The target was a STAS/SEC14 domain-containing protein from Arthrobacter, of which this sequence may represent a single domain.

Target sequence: MAIVTMTETGNVPEPSYEGITRIVLPAGATITGDMATAASAAVIKAADGGRRPLMLVISGVSSITREARTVYGGATVSTAIAVVGASPVDRVIGNFLLGGAAPACPNQFFCSEADALAWLERYLDEQ

The binding site combined loops and helices. One loop, from Gly60 to Thr65, led into a helix bearing Arg66 and Arg69. A second stretch began at Ser87 and continued through a helix presenting Pro88, Val89, Asp90, Val92, Ile93, Asn95, Phe96 and Gly99.

The starting design was an 84-residue minibinder that faced this site with its first two helices.

Starting sequence: NEEEEEEEELFDEFFEFVTPVWKLLRKAEKKGLDKKLIEKVLKLIEKKREKFEKKEVENYEEELIIFKKEVMEIIAELKKKAKQ

All structures and changes in binding described here came from computation, with no laboratory measurement. Each mutant carried one replacement in the binder and was compared with the parent, meaning the best design up to that point.

The first mutant was Arg49Lys, in the binder's second helix, where the arginine lay against the target's Asn95 and Phe96. The replacement was predicted to be harmless, and the parent was retained. Lysine kept the contact with Phe96 but not Asn95, while the binder's Glu46 gained a salt bridge to the target's Arg91. A long, positively charged side chain seemed to serve here with or without a guanidinium group.

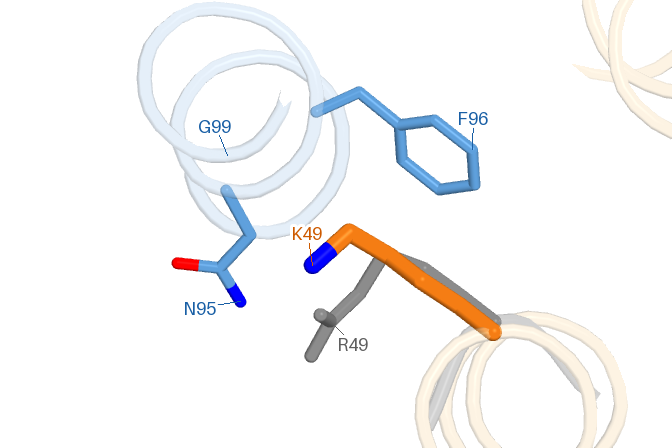
Arg49Lys is shown near Asn95, Phe96 and Gly99, with the old side chain in gray, the new one in orange and target residues in blue. Only one of the repeated predictions is pictured each time, with dashes for its possible hydrogen bonds; the text counts only contacts that most of the models share.

Glu46Lys reversed a charge one turn away, where the glutamate touched the target's Asn95 and made a hydrogen bond to it. This mutant was predicted to bind worse and was set aside. The lysine found no lasting partner on the target. A carboxylate accepts hydrogen bonds whereas a lysine amino group donates them, which may explain why the link to Asn95 failed.

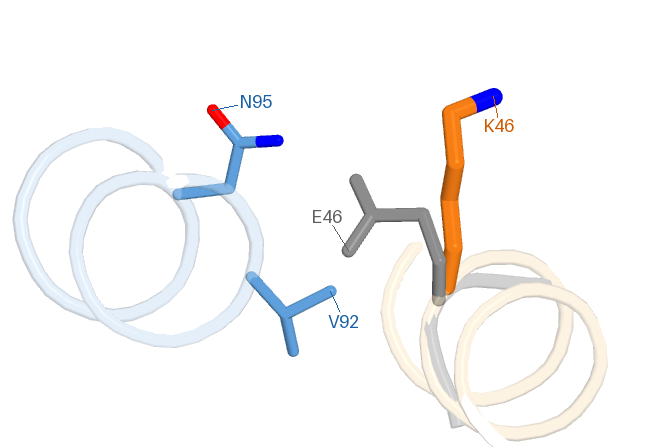
Glu46Lys is shown with the target's Val92 and Asn95.

In the first helix, Phe15Met replaced a ring that spread across the target's Ile64, Thr65, Arg66, Arg69 and Phe96. Predicted binding was essentially unchanged, so the parent stayed. Methionine touched only Phe96, although the binder's Thr19 and Trp22 made new contacts with the target's Ser63 and Val89, respectively. A residue with many neighbors is evidently not always a demanding one.

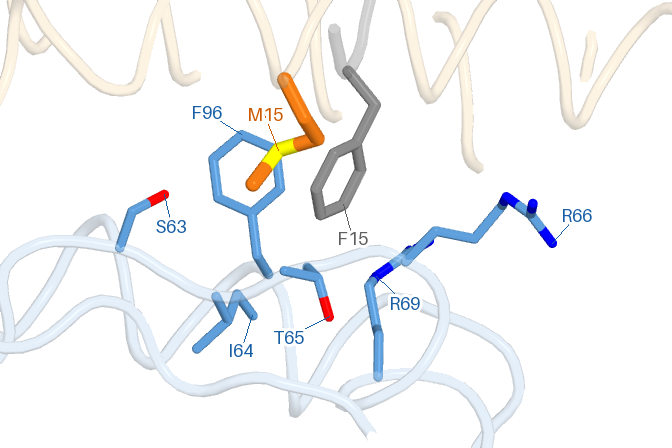
Phe15Met is shown with the target's Ser63 to Arg66, Arg69 and Phe96.

Trp22Arg placed a charge in the middle of the first helix, where the indole rested on the target's Ser63, Ile64, Ile93 and Phe96. It was predicted to impair binding and was dropped. Arginine formed a hydrogen bond to Ser63 and reached Val92 and Ile93, but gave up Ile64 and Phe96. The hydrogen bond was probably poor compensation for removing an aromatic ring from a largely nonpolar patch.

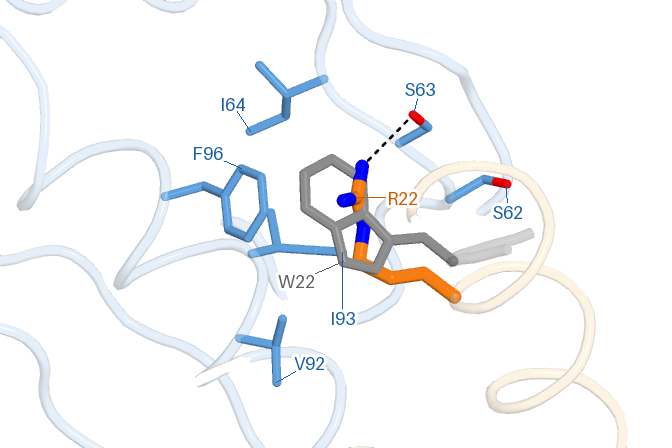
Trp22Arg is shown among the target's Ser62, Ser63, Ile64, Val92, Ile93 and Phe96.

Next door, Lys23Tyr replaced a lysine that was hydrogen-bonded to the target's Thr30 and lay along Ser62 and Ser63. The change was predicted to be neutral and was not kept. Tyrosine touched only Ser62, suggesting that the bond to Thr30 contributed little.

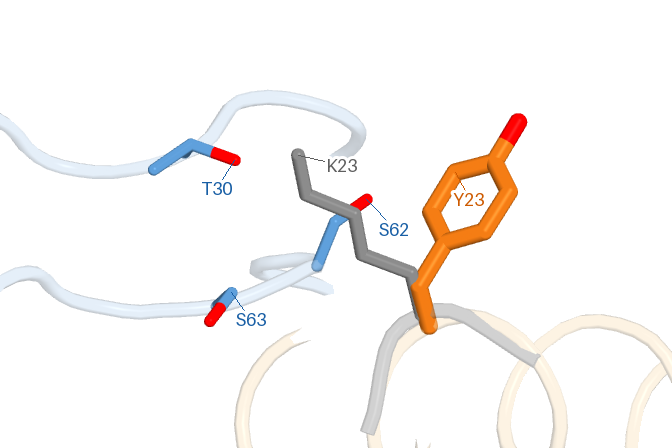
Lys23Tyr is shown with the target's Thr30, Ser62 and Ser63.

Glu16Trp put a bulky aromatic group where the first-helix glutamate only grazed the target's Arg66. It was predicted to be harmful and was discarded. Tryptophan made no persistent contact, and the binder's Lys23 lost touch with the target's Ser63. The replacement removed a negative charge near an arginine and apparently offered nothing in return.

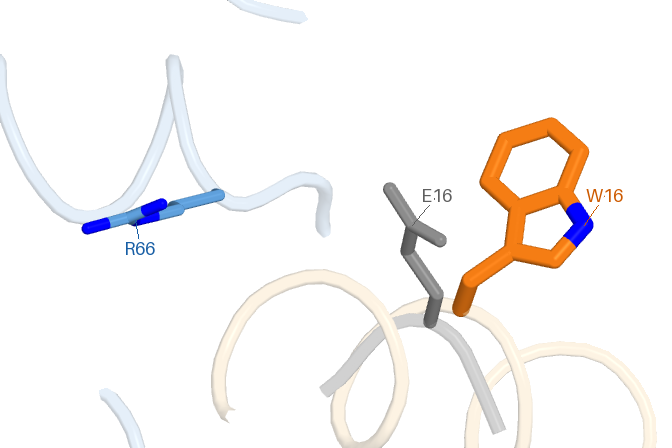
Glu16Trp is shown with the target's Arg66.

Near the start of the same helix, Phe11Leu replaced a ring that leaned on the target's Arg69. The mutant was predicted to bind worse, and the parent stood. Leucine had no stable contact with the target. An aromatic face can pair favorably with a guanidinium group, and the smaller aliphatic side chain probably had neither the reach nor the chemistry to substitute.

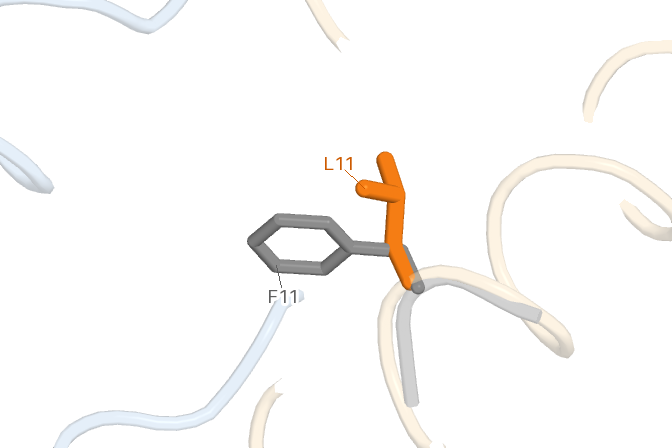
Phe11Leu is shown with the old binder overlaid on the new pose, and no target residue is near enough to be drawn.

At the other end of that helix, Glu29Asn shortened and neutralized a residue that touched the target's Val89 and made hydrogen bonds to Ser87 and the Val89 backbone. This was predicted to diminish binding and was not adopted. Asparagine held none of these contacts, and the binder's Arg26 also lost its hydrogen bond to Ser87. The side chain may have been too short to reach the target.

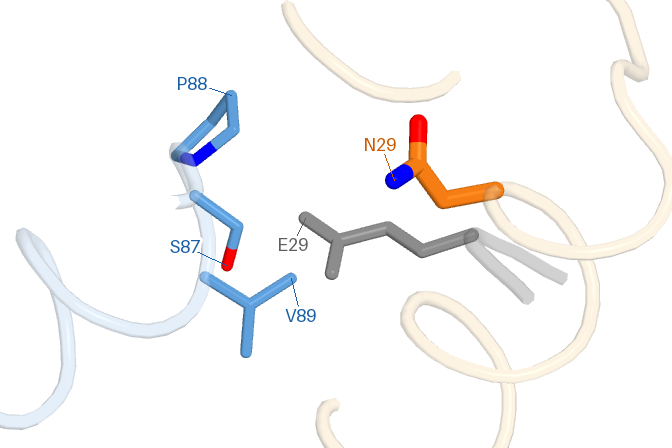
Glu29Asn is shown with the target's Ser87, Pro88 and Val89.

Glu29Leu exchanged the same glutamate, with its bonds to Ser87 and Val89, for a nonpolar residue. The replacement was predicted to be harmless, leaving the parent in place. Leucine settled against the target's Pro88, while the binder's Thr19 and Trp22 gained contacts with the target's Ser63 and Val89. This new packing may have offset the missing hydrogen bonds.

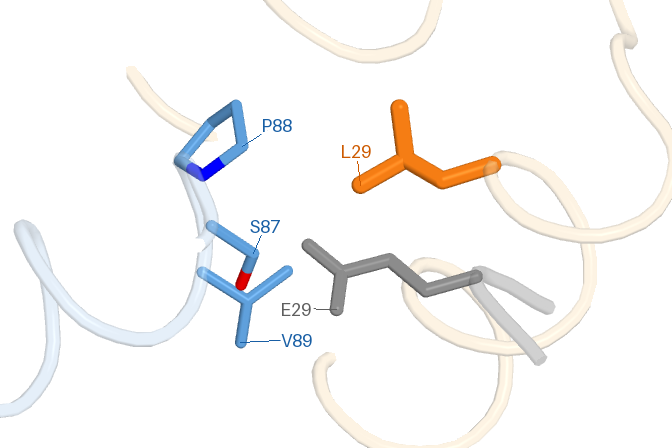
Glu29Leu is shown beside the target's Ser87, Pro88 and Val89.

Phe11Met substituted a long, flexible side chain for the ring resting on the target's Arg69. It was predicted to impair binding and was rejected. Methionine touched Arg66 instead, and the binder's Phe15 and Trp22 both lost contact with the target's Ile64. Together with the leucine result, this suggested that hydrophobicity alone was insufficient at position 11.

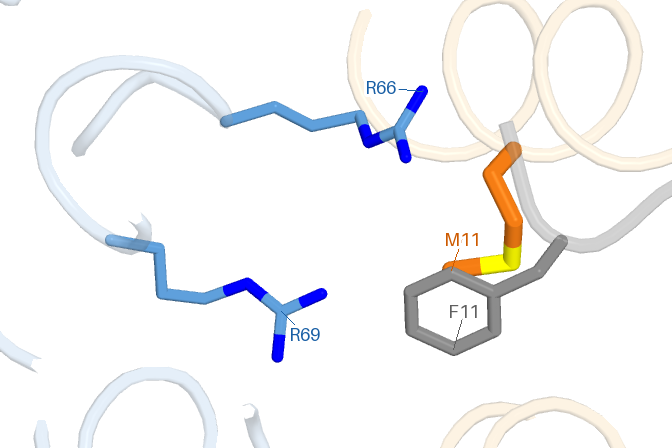
Phe11Met is shown with the target's Arg66 and Arg69.

Trp22Phe put a smaller ring in place of the indole that covered the target's Ser63, Ile64, Ile93 and Phe96. This mutant was predicted to bind better and became the parent. Phenylalanine preserved all those contacts and added Val92. Elsewhere, the binder's Thr19 gained a hydrogen bond to the target's Ile64 backbone, and the binder's Glu8 and Phe11 engaged Arg66. The compact ring probably let the helix seat more snugly while still covering the nonpolar patch, which arginine had only partly done.

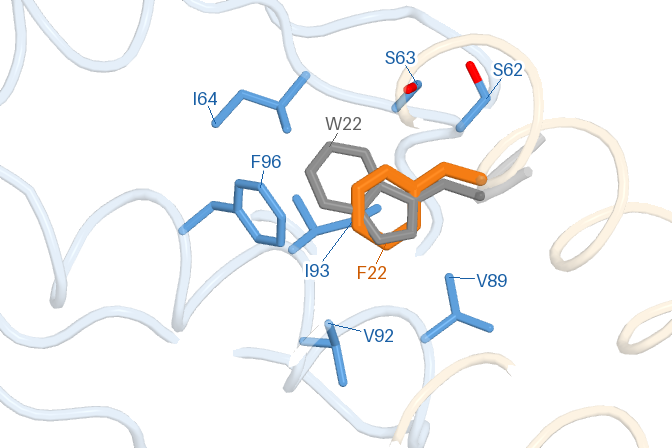
Trp22Phe is shown among the target's Ser62 to Ile64, Val89, Val92, Ile93 and Phe96.

On this new parent, Glu29Lys reversed the charge of the glutamate bonded to the target's Ser87 and Val89 backbone. The change was predicted to be harmful and was not carried forward. Lysine merely brushed Ser87 and Pro88, and the binder's Glu8 and Phe11 let go of the target's Arg66. Glutamate sat by the start of a target helix, where free backbone NH groups favor an acceptor, and lysine presumably could not fill that role.

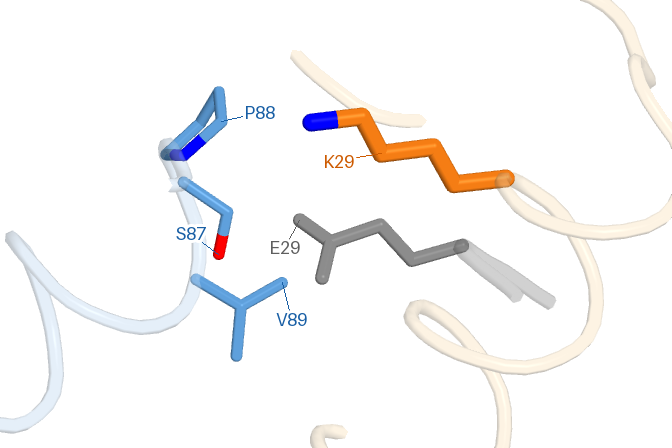
Glu29Lys is shown with the target's Ser87, Pro88 and Val89.

Glu39Asp shortened an acid in the second helix that lay only just within reach of the target's Pro88. It was predicted to have no appreciable effect, and the parent remained. Aspartate made the same marginal contact, as might be expected at the rim of an interface.

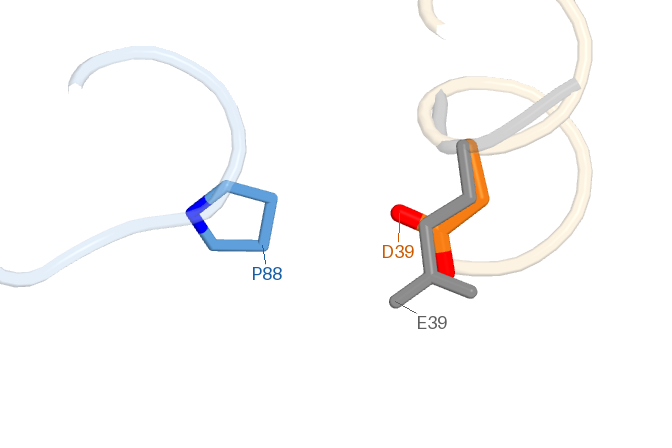
Glu39Asp is shown with the target's Pro88.

Farther along that helix, Glu53Gln neutralized a residue that, in this parent, touched the target's Gly99 and formed a salt bridge with Arg69. The mutant was predicted to bind worse and was set aside. Glutamine still touched Gly99, but the salt bridge disappeared, as did the contacts of the binder's Glu8 and Phe11 with the target's Arg66. Because the two side chains are nearly the same size, the lost charge was the likely cause.

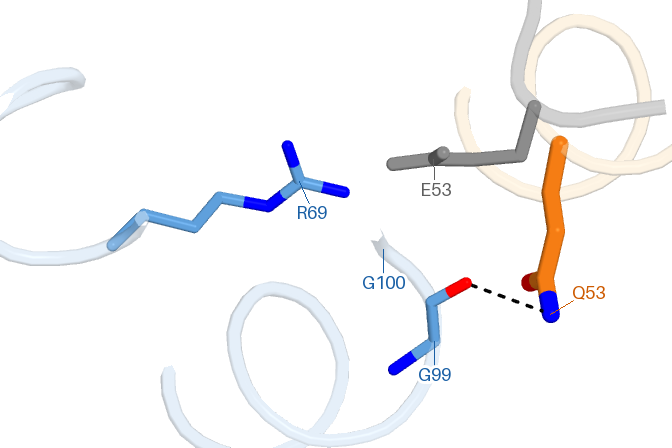
Glu53Gln is shown with the target's Arg69, Gly99 and Gly100.

Ile38Val trimmed a second-helix residue that skimmed the target's Val89. This was predicted to be harmless, and the parent was again retained. Valine made an equally faint contact, so the extra carbon of isoleucine probably did little at the interface.

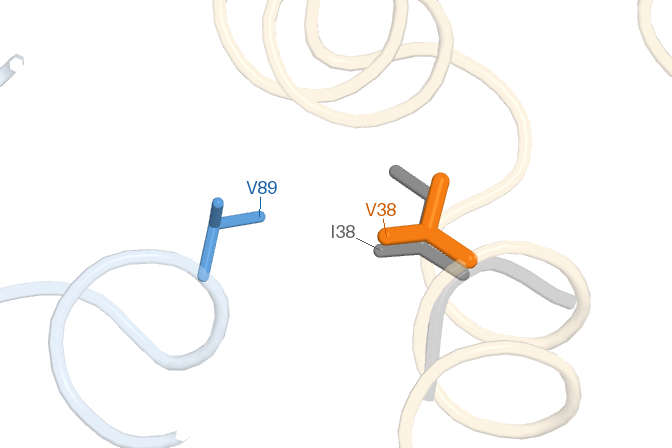
Ile38Val is shown with the target's Val89.

Glu16Asp shortened a first-helix acid that had no consistent target contact in this parent. The replacement was predicted to boost binding, and the mutant, which also carried Phe22, became the parent. Aspartate lay against the target's Arg66 and formed a salt bridge with it. The binder's Glu8 and Phe11 lost their contacts with that arginine, and its Glu29 lost the bond to the target's Val89 backbone. The shorter, less flexible side chain probably held its charge in a better position, an interaction unavailable to tryptophan.

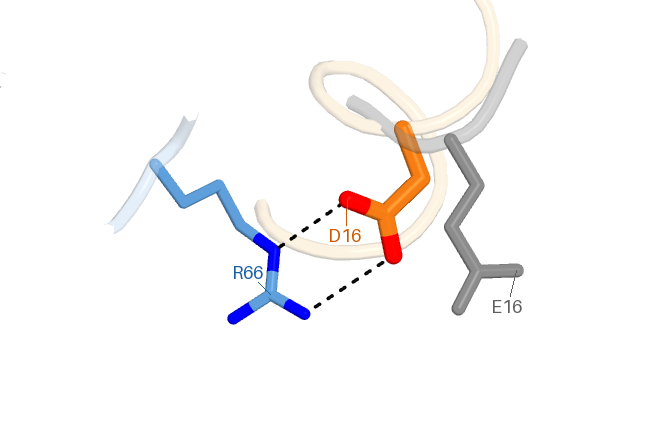
Glu16Asp is shown with the target's Arg66.

Phe15Ile introduced a branched aliphatic residue in place of the ring spanning the target's Ile64, Thr65, Arg66, Arg69 and Phe96. The mutant was predicted to bind about as well as the parent and was not kept. Isoleucine retained Arg66, Arg69 and Phe96. Like methionine, it suggested that a nonpolar residue reaching Phe96 was enough here.

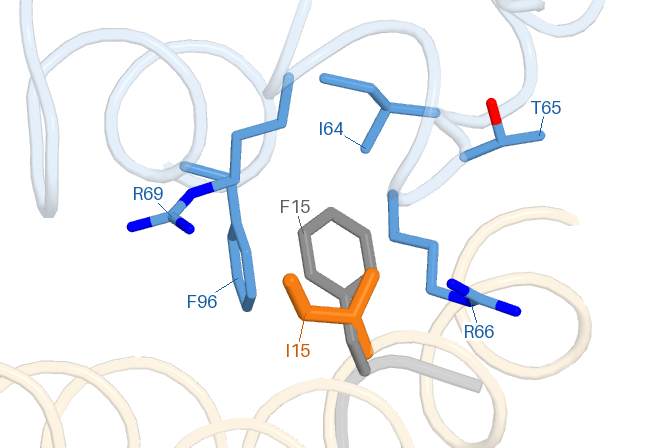
Phe15Ile is shown with the target's Ile64, Thr65, Arg66, Arg69 and Phe96.

Glu29Leu was then made on the parent carrying Asp16 and Phe22, whose glutamate touched the target's Val89 and was hydrogen-bonded to Ser87. Here it was predicted to diminish binding, and it was dropped. Leucine only brushed Ser87, Pro88 and Val89, while the binder's Thr19 and Phe22 lost their contacts with the target's Ile64. The firmer packing on Pro88 seen earlier did not recur, perhaps leaving the lost hydrogen bond uncompensated. A replacement tolerated in one parent need not be tolerated in another.

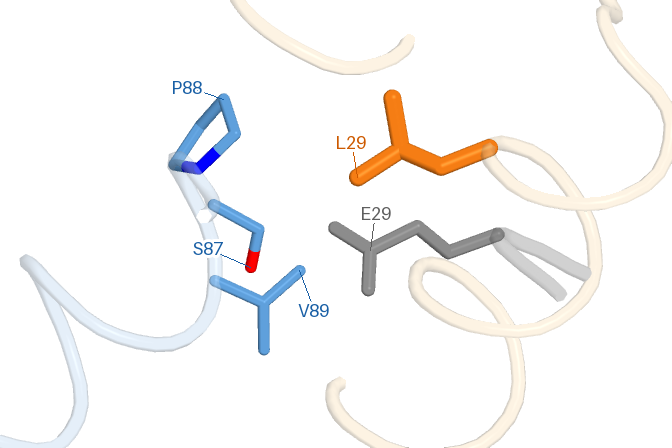
Glu29Leu in the Asp16 and Phe22 parent is shown with the target's Ser87, Pro88 and Val89.

The best design overall combined Trp22Phe and Glu16Asp. It was predicted to bind far better than the starting design, and its interface was modelled with confidence.

Final sequence: NEEEEEEEELFDEFFDFVTPVFKLLRKAEKKGLDKKLIEKVLKLIEKKREKFEKKEVENYEEELIIFKKEVMEIIAELKKKAKQ

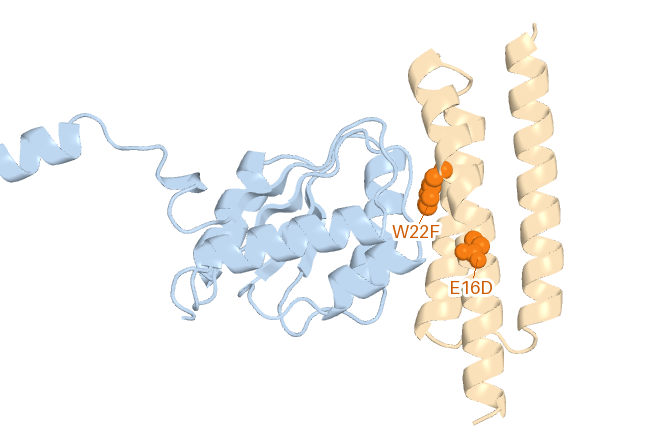
The whole final complex is shown with the target in pale blue, the binder in pale orange and the side chains that differ from the start as orange spheres.

For this target, the predictions favored a nonpolar center flanked by well-placed acids. At the center, binder position 22 was best served by phenylalanine against the target's Ile64, Val92, Ile93 and Phe96. Toward one end, the target's Arg66 favored a short acid at position 16, while Arg69 favored an aromatic ring at 11 and a negative charge at 53. Glutamate was also preferred at 46, bonding to the target's Asn95, and at 29, bonding to Ser87.

Other binder residues supported the modelled interface but were never varied. Asp12 and Arg26 formed salt bridges with the target's Arg66 and Asp90, respectively, Thr19 bonded to the loop at Ser63 and Ile64, and Phe14, Leu42 and Ile45 covered the helix running from Pro88 to Phe96. Position 15 accepted other nonpolar side chains, and positions 23, 38, 39 and 49 each tolerated the replacement tried.

The predictions argued against arginine at the nonpolar center, tryptophan at 16, leucine or methionine at 11, and removing or reversing the negative charge at 29, 46 or 53, with leucine at 29 tolerated only in the starting design.